Target, a DUF503 domain-containing protein from Dolosicoccus paucivorans: MSYVIVTAYEVELYFFESHHLKDKRRVLKSLIQRGRQRFGLSISEVDHLDHWQTGTIGLAIVSNSDSHNERIIDRFLKAIEEWYPVEITKLSRY

Starting binder, a nanobody (VHH): QVQLVESGGGLVQPGRSLRLSCAASGYNISYSLVAWYRQAPGKQRELVASIIGLSNTKYADSVKGRFTISRDNGKNTVYLQMNSLKPEDTAVYYCNVNKTDYWGQGTQVTVSS

A model of the two together, with the target as the first chain:
């Protein structure tokens, strides 16, 4: 029996070094690119598009294992706070 | 509609342990950002520990190695295991989800001889 497990989240971010919308967008563009390339995530900004210091991304991953999906997402969430001047302020599972 | 209930506090001697619980109803807090804060009389509320996702945790320096935050998604509950308690840990402990403005009533922890 095969299983198709899709895991999806909404993640709200605070960009504590951002002073202009362009600052946020530069950081977020890099964050999204690395999420796709290093973690295999489907990921996009989905809210707060015009906010200079807040951003909301949606992300998803598919495999045959919920625990696998959650481990990948956990590594991503930890990595973005280490790599970028951002704080995760909300996490909601779809 | 959403309720957070903190429990597990009490009066204990120094060196003993307590386990606090934050149980949610009306909202699924699985994987969400959940944080324990504490406030002693005359002091500002301070972050003690947080957990986000499966296992990403953070701790205040004053509690590292003594306190452990964990979650049980099956019970929609987050825990704070507090070992080697000190008088300085005396405070009201609160949980907070996703940095909302809503706080429960808290649970009192008193560490005294």
């Amino acid at each position: 029996m095969s299983y198709v497990i899709v895991t999806a989240y909404e993640v709200e971010l605070y960009f504590f070094e951002s002073h202009h919308l362009k600052d946020k967008r530069r950081v977020l563009k890099s964050l999204i690119q690395r999420g796709r390339q290093r973690f295999g995530l489907s990921i996009s900004e989905v809210d707060h598009l015009d906010h200079w210091q807040t951003g909301t991304i949606g992300l998803a991953i598919v495999s045959n294992s919920d625990s696998h999906n959650e481990r990948i997402i956990d590594r991503f969430l930890k990595a973005i706070e280490e790599w970028y001047p951002v704080e995760i302020t909300k996490l909601s599972r779809y | 509609q959403v309720q957070l209930v903190e429990s597990g506090g009490g009066l204990v001697q120094p060196g003993r342990s307590l386990r606090l619980s934050c149980a949610a109803s009306g909202y699924n807090i699985s994987y969400s950002l959940v944080a324990w804060y504490r406030q002693a009389p005359g002091k500002q509320r301070e972050l003690v520990a947080s957990i986000i996702g499966l296992s990403n945790t953070k701790y205040a320096d004053s509690v590292k190695g003594r306190f452990t935050i964990s979650r049980d998604n099956g019970k929609n509950t987050v825990y704070l295991q507090m070992n080697s308690l000190k008088p300085e840990d005396t405070a009201v402990y609160y949980c907070n989800v996703n940095k909302t403005d809503y706080w429960g009533q808290g649970t009192q922890v008193t560490v005294s001889s």

Residues are numbered sequentially along each chain, not by an antibody scheme. All structures and binding outcomes here are computational predictions, and none has been measured.

The site spans a target helix carrying Glu70, Asp74, Lys78 and Glu81, and neighbouring strands carrying Tyr9 and the stretch from Glu87 to Ser92. The binder's CDR2 mainly meets the helix, while CDR1 and CDR3 mainly meet the strands. Each candidate is built on and compared with the reference, the best design so far, which is initially the starting binder.

## Candidate 1

Applied together, L33F, L54H and K99Y are predicted to be highly detrimental to binding. In the reference, binder Leu33 and Lys99 pack on target Thr89, Lys99 forms a salt bridge with target Glu87, and binder Leu54 lies against target Asp74. The new rings may crowd these surfaces, but the candidate cannot be placed reliably, so its contacts are unknown.

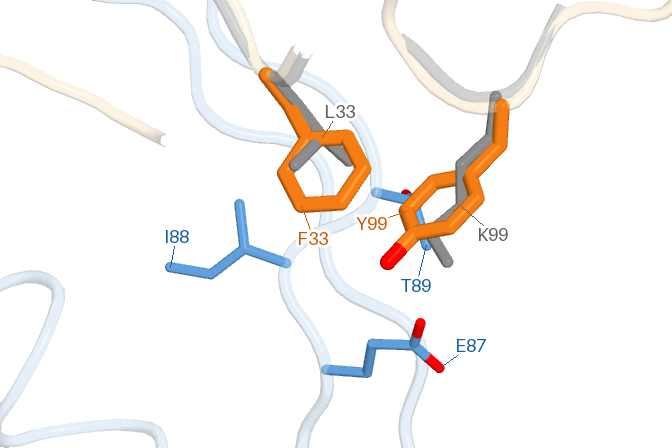
K99Y and L33F, overlaid on the reference pose near target Glu87 and Thr89, with old side chains gray, new ones orange and target residues blue. Each close-up shows one of several predicted models, with close polar atoms joined by dashes; some don't hold up in repeat predictions, and the text doesn't count them.

## Candidate 2

Carrying S55T and N98L, the modelled complex appears far less stable than the reference. Binder Ser55 hydrogen-bonds to target Asp74, and binder Asn98 to the backbone of target Leu91. Threonine keeps a hydroxyl, whereas leucine has no polar side chain to offer. That loss may matter, though no dependable pose emerges to show it.

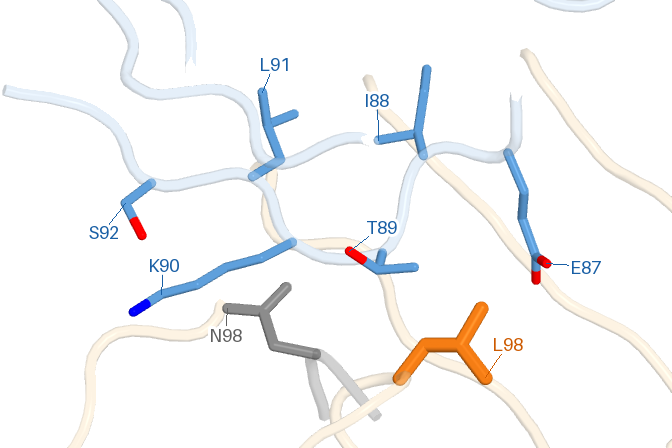
N98L, overlaid on the reference pose near target Lys90, Leu91 and Ser92.

## Candidate 3

With K99V and T100P, predicted binding comes out much weaker. Binder Val99 gives up the salt bridge to target Glu87 and packs on target Lys90 instead of Thr89. Position 100 has no persistent contact either way, but proline may constrain the loop. Binder Ser32 and Leu33 also lose their hold on the strand, which new CDR2 hydrogen bonds to target Lys78 and Glu81 apparently do not offset.

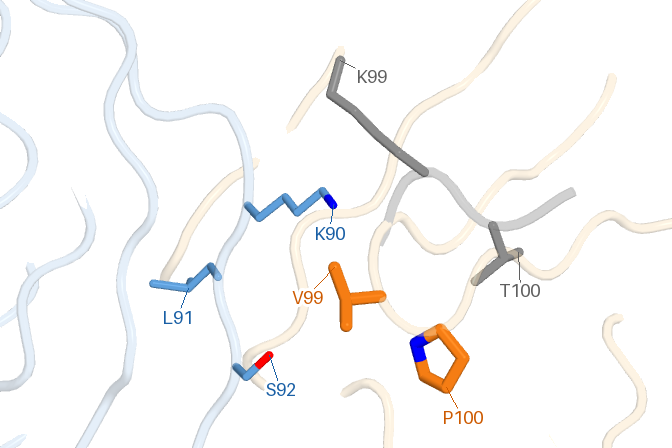
K99V and T100P near target Lys90, Leu91 and Ser92, with the reference overlaid on the new pose.

## Candidate 4

With L33N, N98L and K99Y installed, the binder is expected to be greatly inferior. All the replaced residues face the target strand: Leu33 and Lys99 at Thr89, and Asn98 at Lys90 and Leu91. The edits rearrange polar and nonpolar groups along it, and with no credible pose their effects cannot be separated.

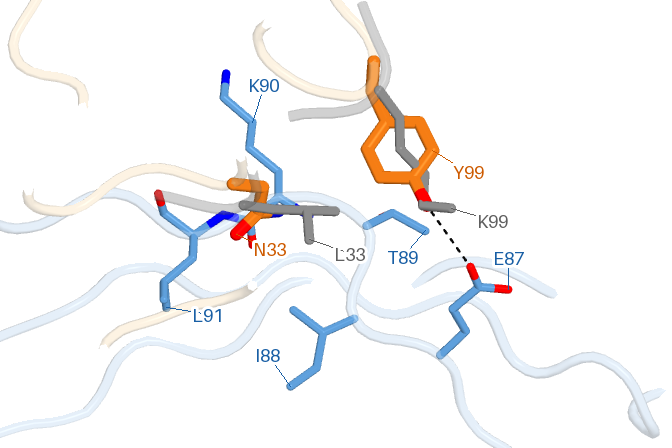
K99Y and L33N near target Glu87 through Leu91.

## Candidate 5

With Y31K, G53E and N56R, the predicted association deteriorates sharply. In the reference, binder Tyr31 rests on target Tyr9, Glu70 and Arg93, Gly53 grazes target Asp74 and Leu91, and Asn56 contacts target Asp74 and Lys78. The edits remove a ring and may put like charges near Asp74 and Lys78, although the candidate's placement is too uncertain to confirm this.

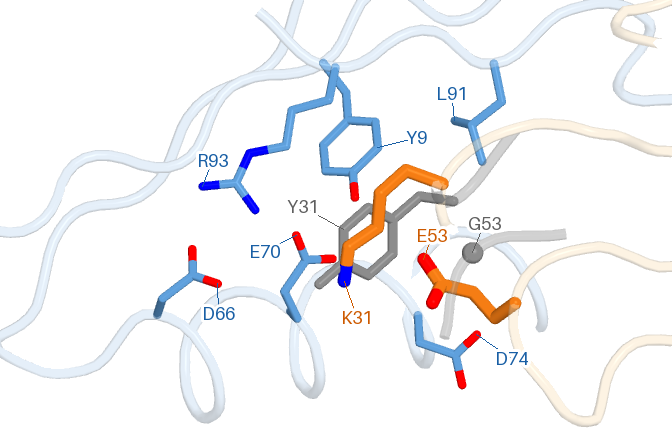
Y31K and G53E near target Tyr9, Glu70, Asp74 and Leu91.

## Candidate 6

S32D and K58T together are predicted to harm binding severely. Binder Ser32 hydrogen-bonds to the backbone of target Leu91, whereas Asp32, whose carboxylate cannot donate such a bond, only brushes the strand. Binder Thr58 loses the lysine's salt bridge to target Glu81. Either loss could account for the result.

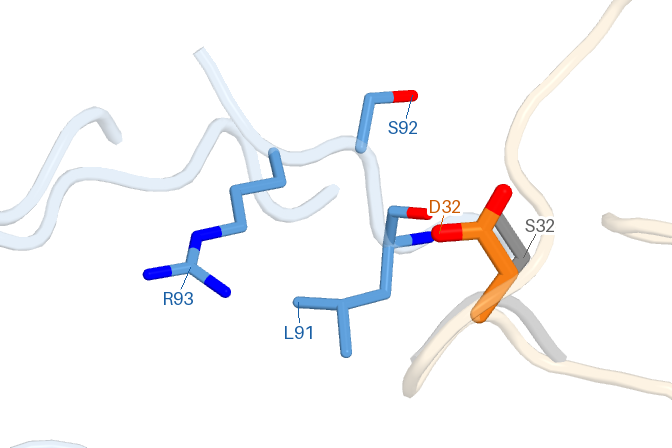
S32D near target Leu91, Ser92 and Arg93.

## Candidate 7

Carrying I52V, N56V and K99T, the modelled complex appears more stable than the reference. Binder Val52 still packs on target Ile88 and Leu91. Val56 trades a hydrogen bond to the backbone of target Asp74 for nonpolar contact with target Leu77, while staying on Lys78. Thr99 drops the salt bridge to target Glu87 but hydrogen-bonds to the backbone of Thr89, and binder Leu54 now reaches target Glu70.

Compact side chains plausibly let the surfaces fit more closely, though no single edit can be credited. This candidate becomes the reference.

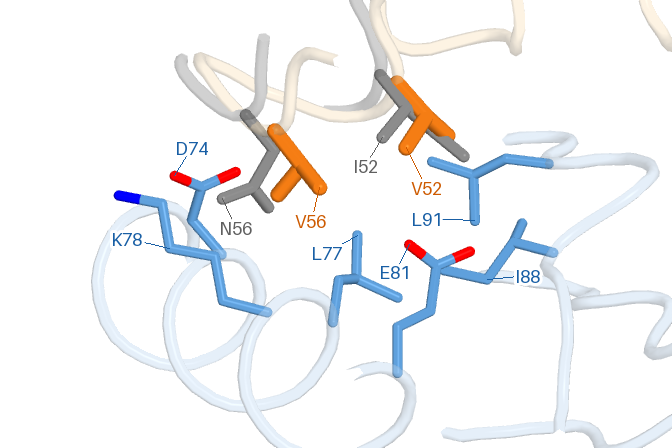
N56V and I52V near target Leu77, Lys78, Ile88 and Leu91.

## Candidate 8

With Y31F, S32W and N98K, computed binding is far weaker. Binder Phe31 extends its packing to target Ile73, Asp74, Leu77 and Leu91. However, Trp32 and Lys98 merely skim the strand, losing the hydrogen bonds to the backbone of target Leu91, and binder Thr99 moves from target Thr89 to Leu91 and Ser92. The disturbed strand pairing probably outweighs the added packing.

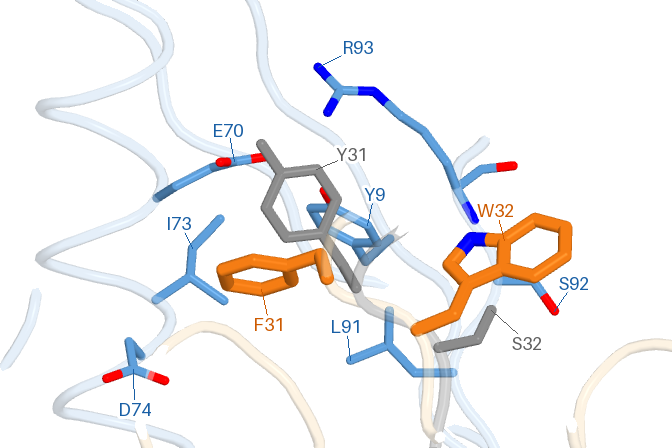
Y31F and S32W near target Tyr9, Glu70, Ile73 and Leu91.

## Candidate 9

With Y31W, V52I and S55T in place, the binder is predicted to be markedly inferior. Binder Trp31 keeps the tyrosine's partners, and Thr55 keeps the hydrogen bonding to target Asp74. Ile52 packs on target Ile88 but not Leu91, and binder Thr99 stops packing on target Thr89. Each replacement is bulkier, but these modest contact changes do not explain so large a decline.

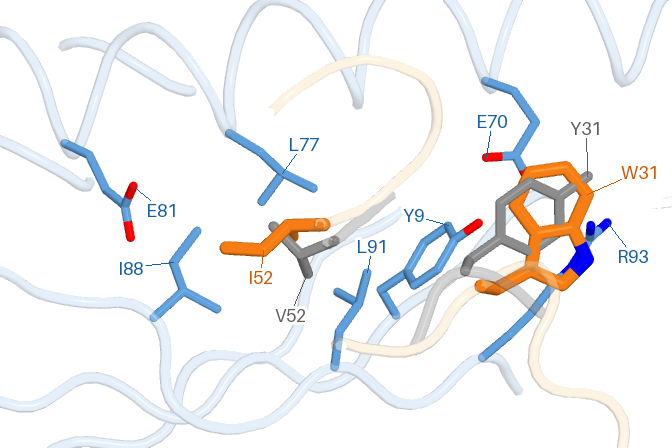
Y31W and V52I near target Tyr9, Glu70, Ile88 and Leu91.

## Candidate 10

With L33R and S55N, the modelled association worsens. Binder Arg33 still packs on target Thr89 and adds a salt bridge to Glu87 and a hydrogen bond to the backbone of Ile88. Binder Asn55 keeps its backbone bond to target Asp74 but loses the one made by the serine hydroxyl. That loss, or the cost of confining a flexible arginine, may exceed the gains.

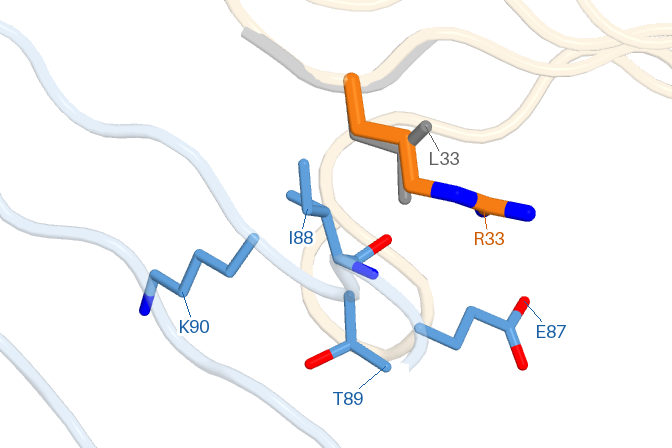
L33R near target Glu87, Ile88 and Thr89.

## Candidate 11

Applied to the reference, V52I and V56G are predicted to be detrimental. Binder Ile52 packs on target Ile88 and Leu91 as valine does, whereas Gly56 has no side chain to cover target Leu77 and Lys78. The lost packing is the likelier cause, although the edits are not tested separately.

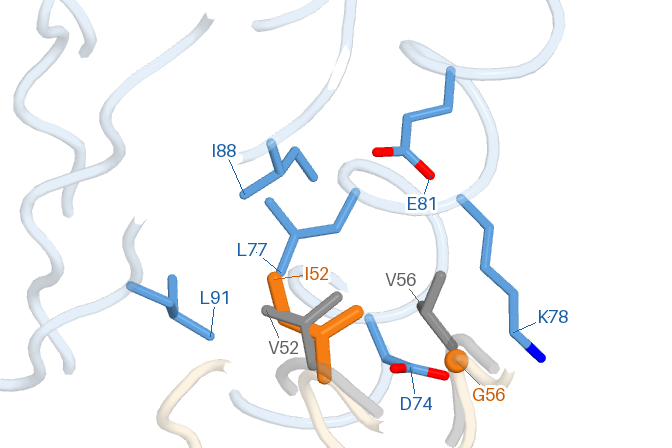
V52I and V56G near target Leu77, Lys78, Ile88 and Leu91.

## Candidate 12

Carrying Y27H, S32R and K58D, the complex is computed to be much less stable. Binder Tyr27 is only marginally in contact with target Ser92, but the other edits replace the serine bonded to target Leu91 and reverse the charge facing target Glu81. Repulsion there is plausible, though no trustworthy pose is obtained.

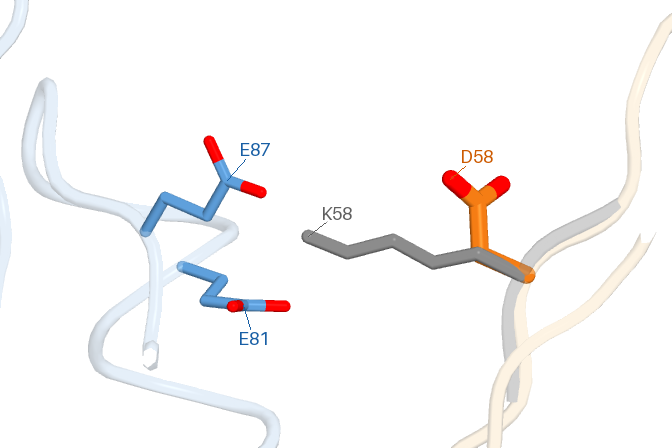
K58D, overlaid on the reference pose near target Glu81 and Glu87.

## Candidate 13

With V56L and T99D, predicted binding falls far below the reference. Binder Leu56 retains target Leu77 and Lys78 and also reaches Glu81. Binder Asp99 loses the threonine's packing and hydrogen bond at target Thr89. Weaker attachment to the strand, perhaps with repulsion from target Glu87, is a reasonable explanation, but the larger leucine may contribute.

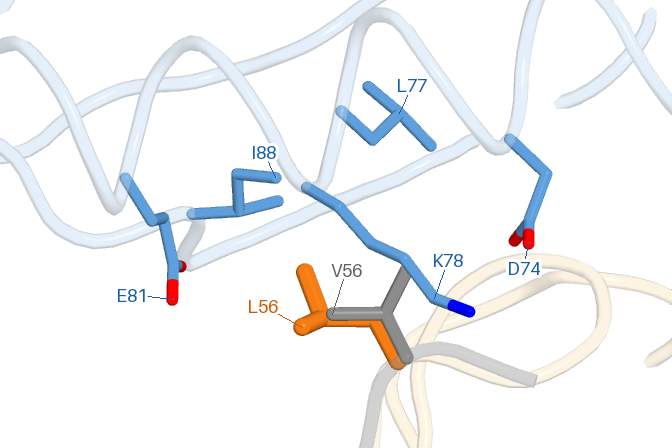
V56L near target Leu77, Lys78 and Glu81.

## Candidate 14

With L33A, V52F and L54K installed, the binder is expected to be far poorer. It adopts a different pose: Ala33 moves from target Thr89 to Lys78, Phe52 leaves target Leu91 and packs on Leu77, Lys78 and Ile88, and Lys54 abandons target Glu70 and Asp74 for a backbone hydrogen bond to Glu87. The ring may be too large for the space valine occupies.

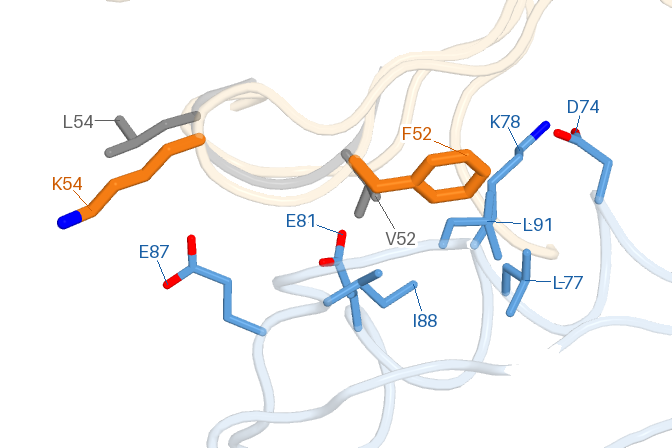
V52F and L54K near target Leu77, Lys78, Glu87 and Ile88, with the reference overlaid on the new pose.

## Candidate 15

With V56F and N98G, the predicted association deteriorates greatly. Binder Phe56 adds target Leu91 to its packing, while Gly98 loses the asparagine's contacts with target Lys90 and Leu91. The pose shifts, separating binder Tyr31, Ser32 and Leu54 from target Tyr9, Leu91 and Glu70, respectively. Added bulk and a missing strand anchor could each drive this movement.

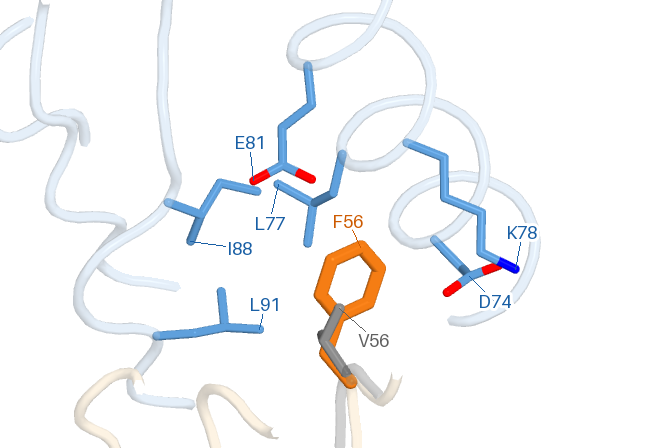
V56F near target Leu77, Lys78 and Leu91, with the reference overlaid on the new pose.

## Candidate 16

L33H, L54H and V56K are predicted to be strongly unfavorable for binding. They put polar side chains where the binder packs aliphatic ones on target Thr89, on Glu70 and Asp74, and on Leu77 and Lys78, respectively. Binder Lys56 could also repel target Lys78, but no reliable pose is available to check.

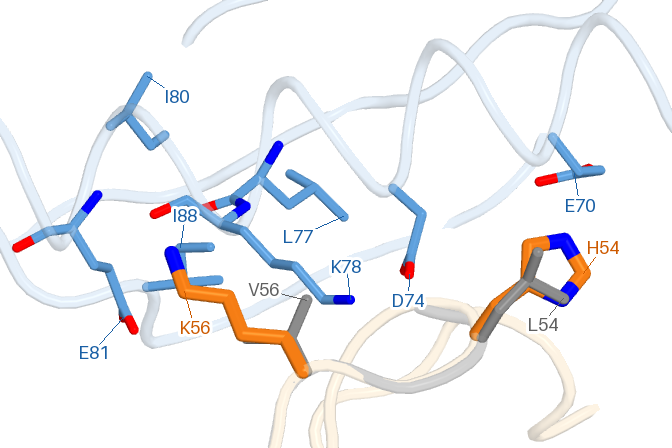
L54H and V56K, overlaid on the reference pose near target Glu70, Asp74, Leu77 and Lys78.

## Candidate 17

Carrying L54I and T100N, the modelled complex appears more stable than the reference. Binder Ile54 keeps the packing on target Glu70 and Asp74 and the backbone bond to Asp74, and adds Arg71. Position 100 goes from grazing target Lys90 to no lasting contact, while binder Asp101 now packs on that lysine. A better fit to the helix or an adjusted CDR3 could be responsible. This candidate becomes the reference.

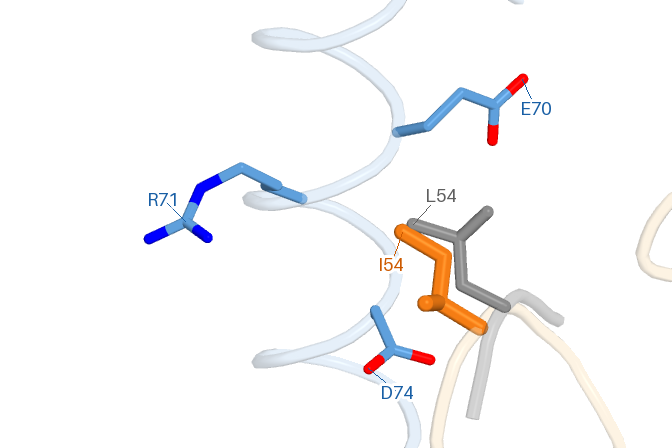
L54I near target Glu70, Arg71 and Asp74.

## Candidate 18

With G53K, S55N and T99D, computed binding comes out much weaker. Binder Gly53 lies close to target Asp74, Leu77 and Leu91, where a lysine may not fit. The other edits remove the binder hydroxyls facing target Asp74 and Thr89. The pose is unresolved, so these explanations remain tentative.

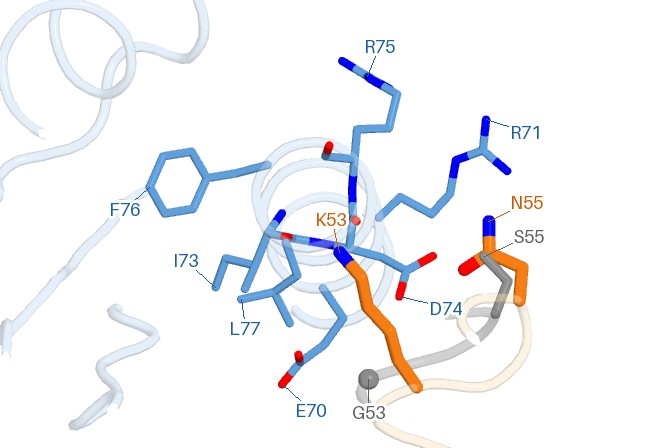
G53K and S55N, overlaid on the reference pose near target Glu70, Asp74 and Leu77.

## Candidate 19

With I54R, V56N and K58S installed, the binder is predicted to be substantially inferior. Binder Ile54 and Val56 supply nonpolar packing along the helix, and Lys58 pairs with target Glu81. The replacements probably sacrifice both kinds of interaction, although no convincing pose is found.

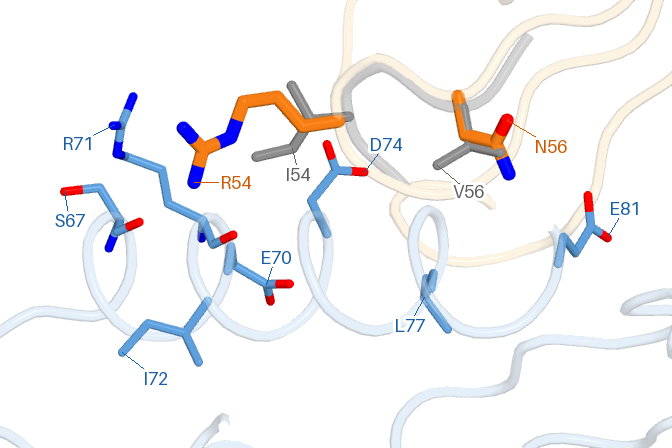
V56N and I54R, overlaid on the reference pose near target Glu70, Arg71, Asp74 and Leu77.

## Final design

The best design overall is candidate 17, which carries I52V, L54I, N56V, K99T and T100N. Its interface is modelled with confidence, and it is predicted to bind far better than the starting binder.

Final sequence: QVQLVESGGGLVQPGRSLRLSCAASGYNISYSLVAWYRQAPGKQRELVASIVGISVTKYADSVKGRFTISRDNGKNTVYLQMNSLKPEDTAVYYCNVNTNDYWGQGTQVTVSS

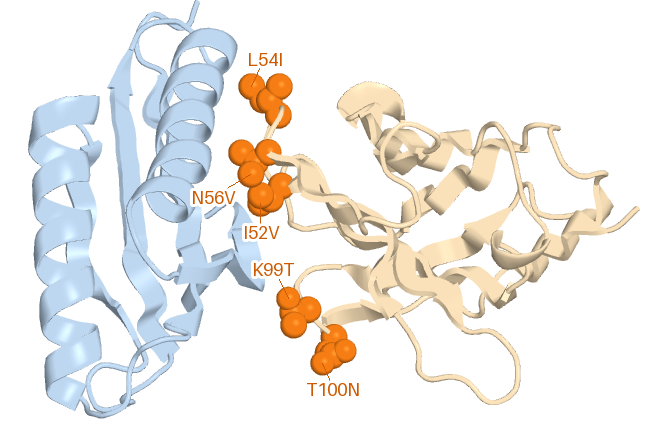
The final complex, with the target pale blue, the binder pale orange and side chains that differ from the start shown as orange spheres.

Along the target strand, the predictions favor small polar side chains that hydrogen-bond to the backbone: binder Ser32 and Asn98 at Leu91, and Thr99 at Thr89, where Leu33 also packs. In the final model, binder Asn98 additionally bonds to target Ser92, and Asp101 forms a salt bridge with target Lys90. A salt bridge to target Glu87 appears dispensable.

Across the helix and the adjoining nonpolar patch, they favor compact aliphatic residues: binder Val52 on target Ile88 and Leu91, Ile54 on Glu70, Arg71 and Asp74, and Val56 on Leu77 and Lys78. Around these, binder Tyr31 covers target Tyr9 and Glu70, Ser55 hydrogen-bonds to Asp74, and Lys58 pairs with Glu81.

The predictions disfavor rings or long charged side chains at binder positions 52 to 56, aspartate at 99, and replacement of Ser32, Ser55, Lys58 or Asn98. Because every candidate combines edits, these preferences are inferred from groups of changes rather than established residue by residue.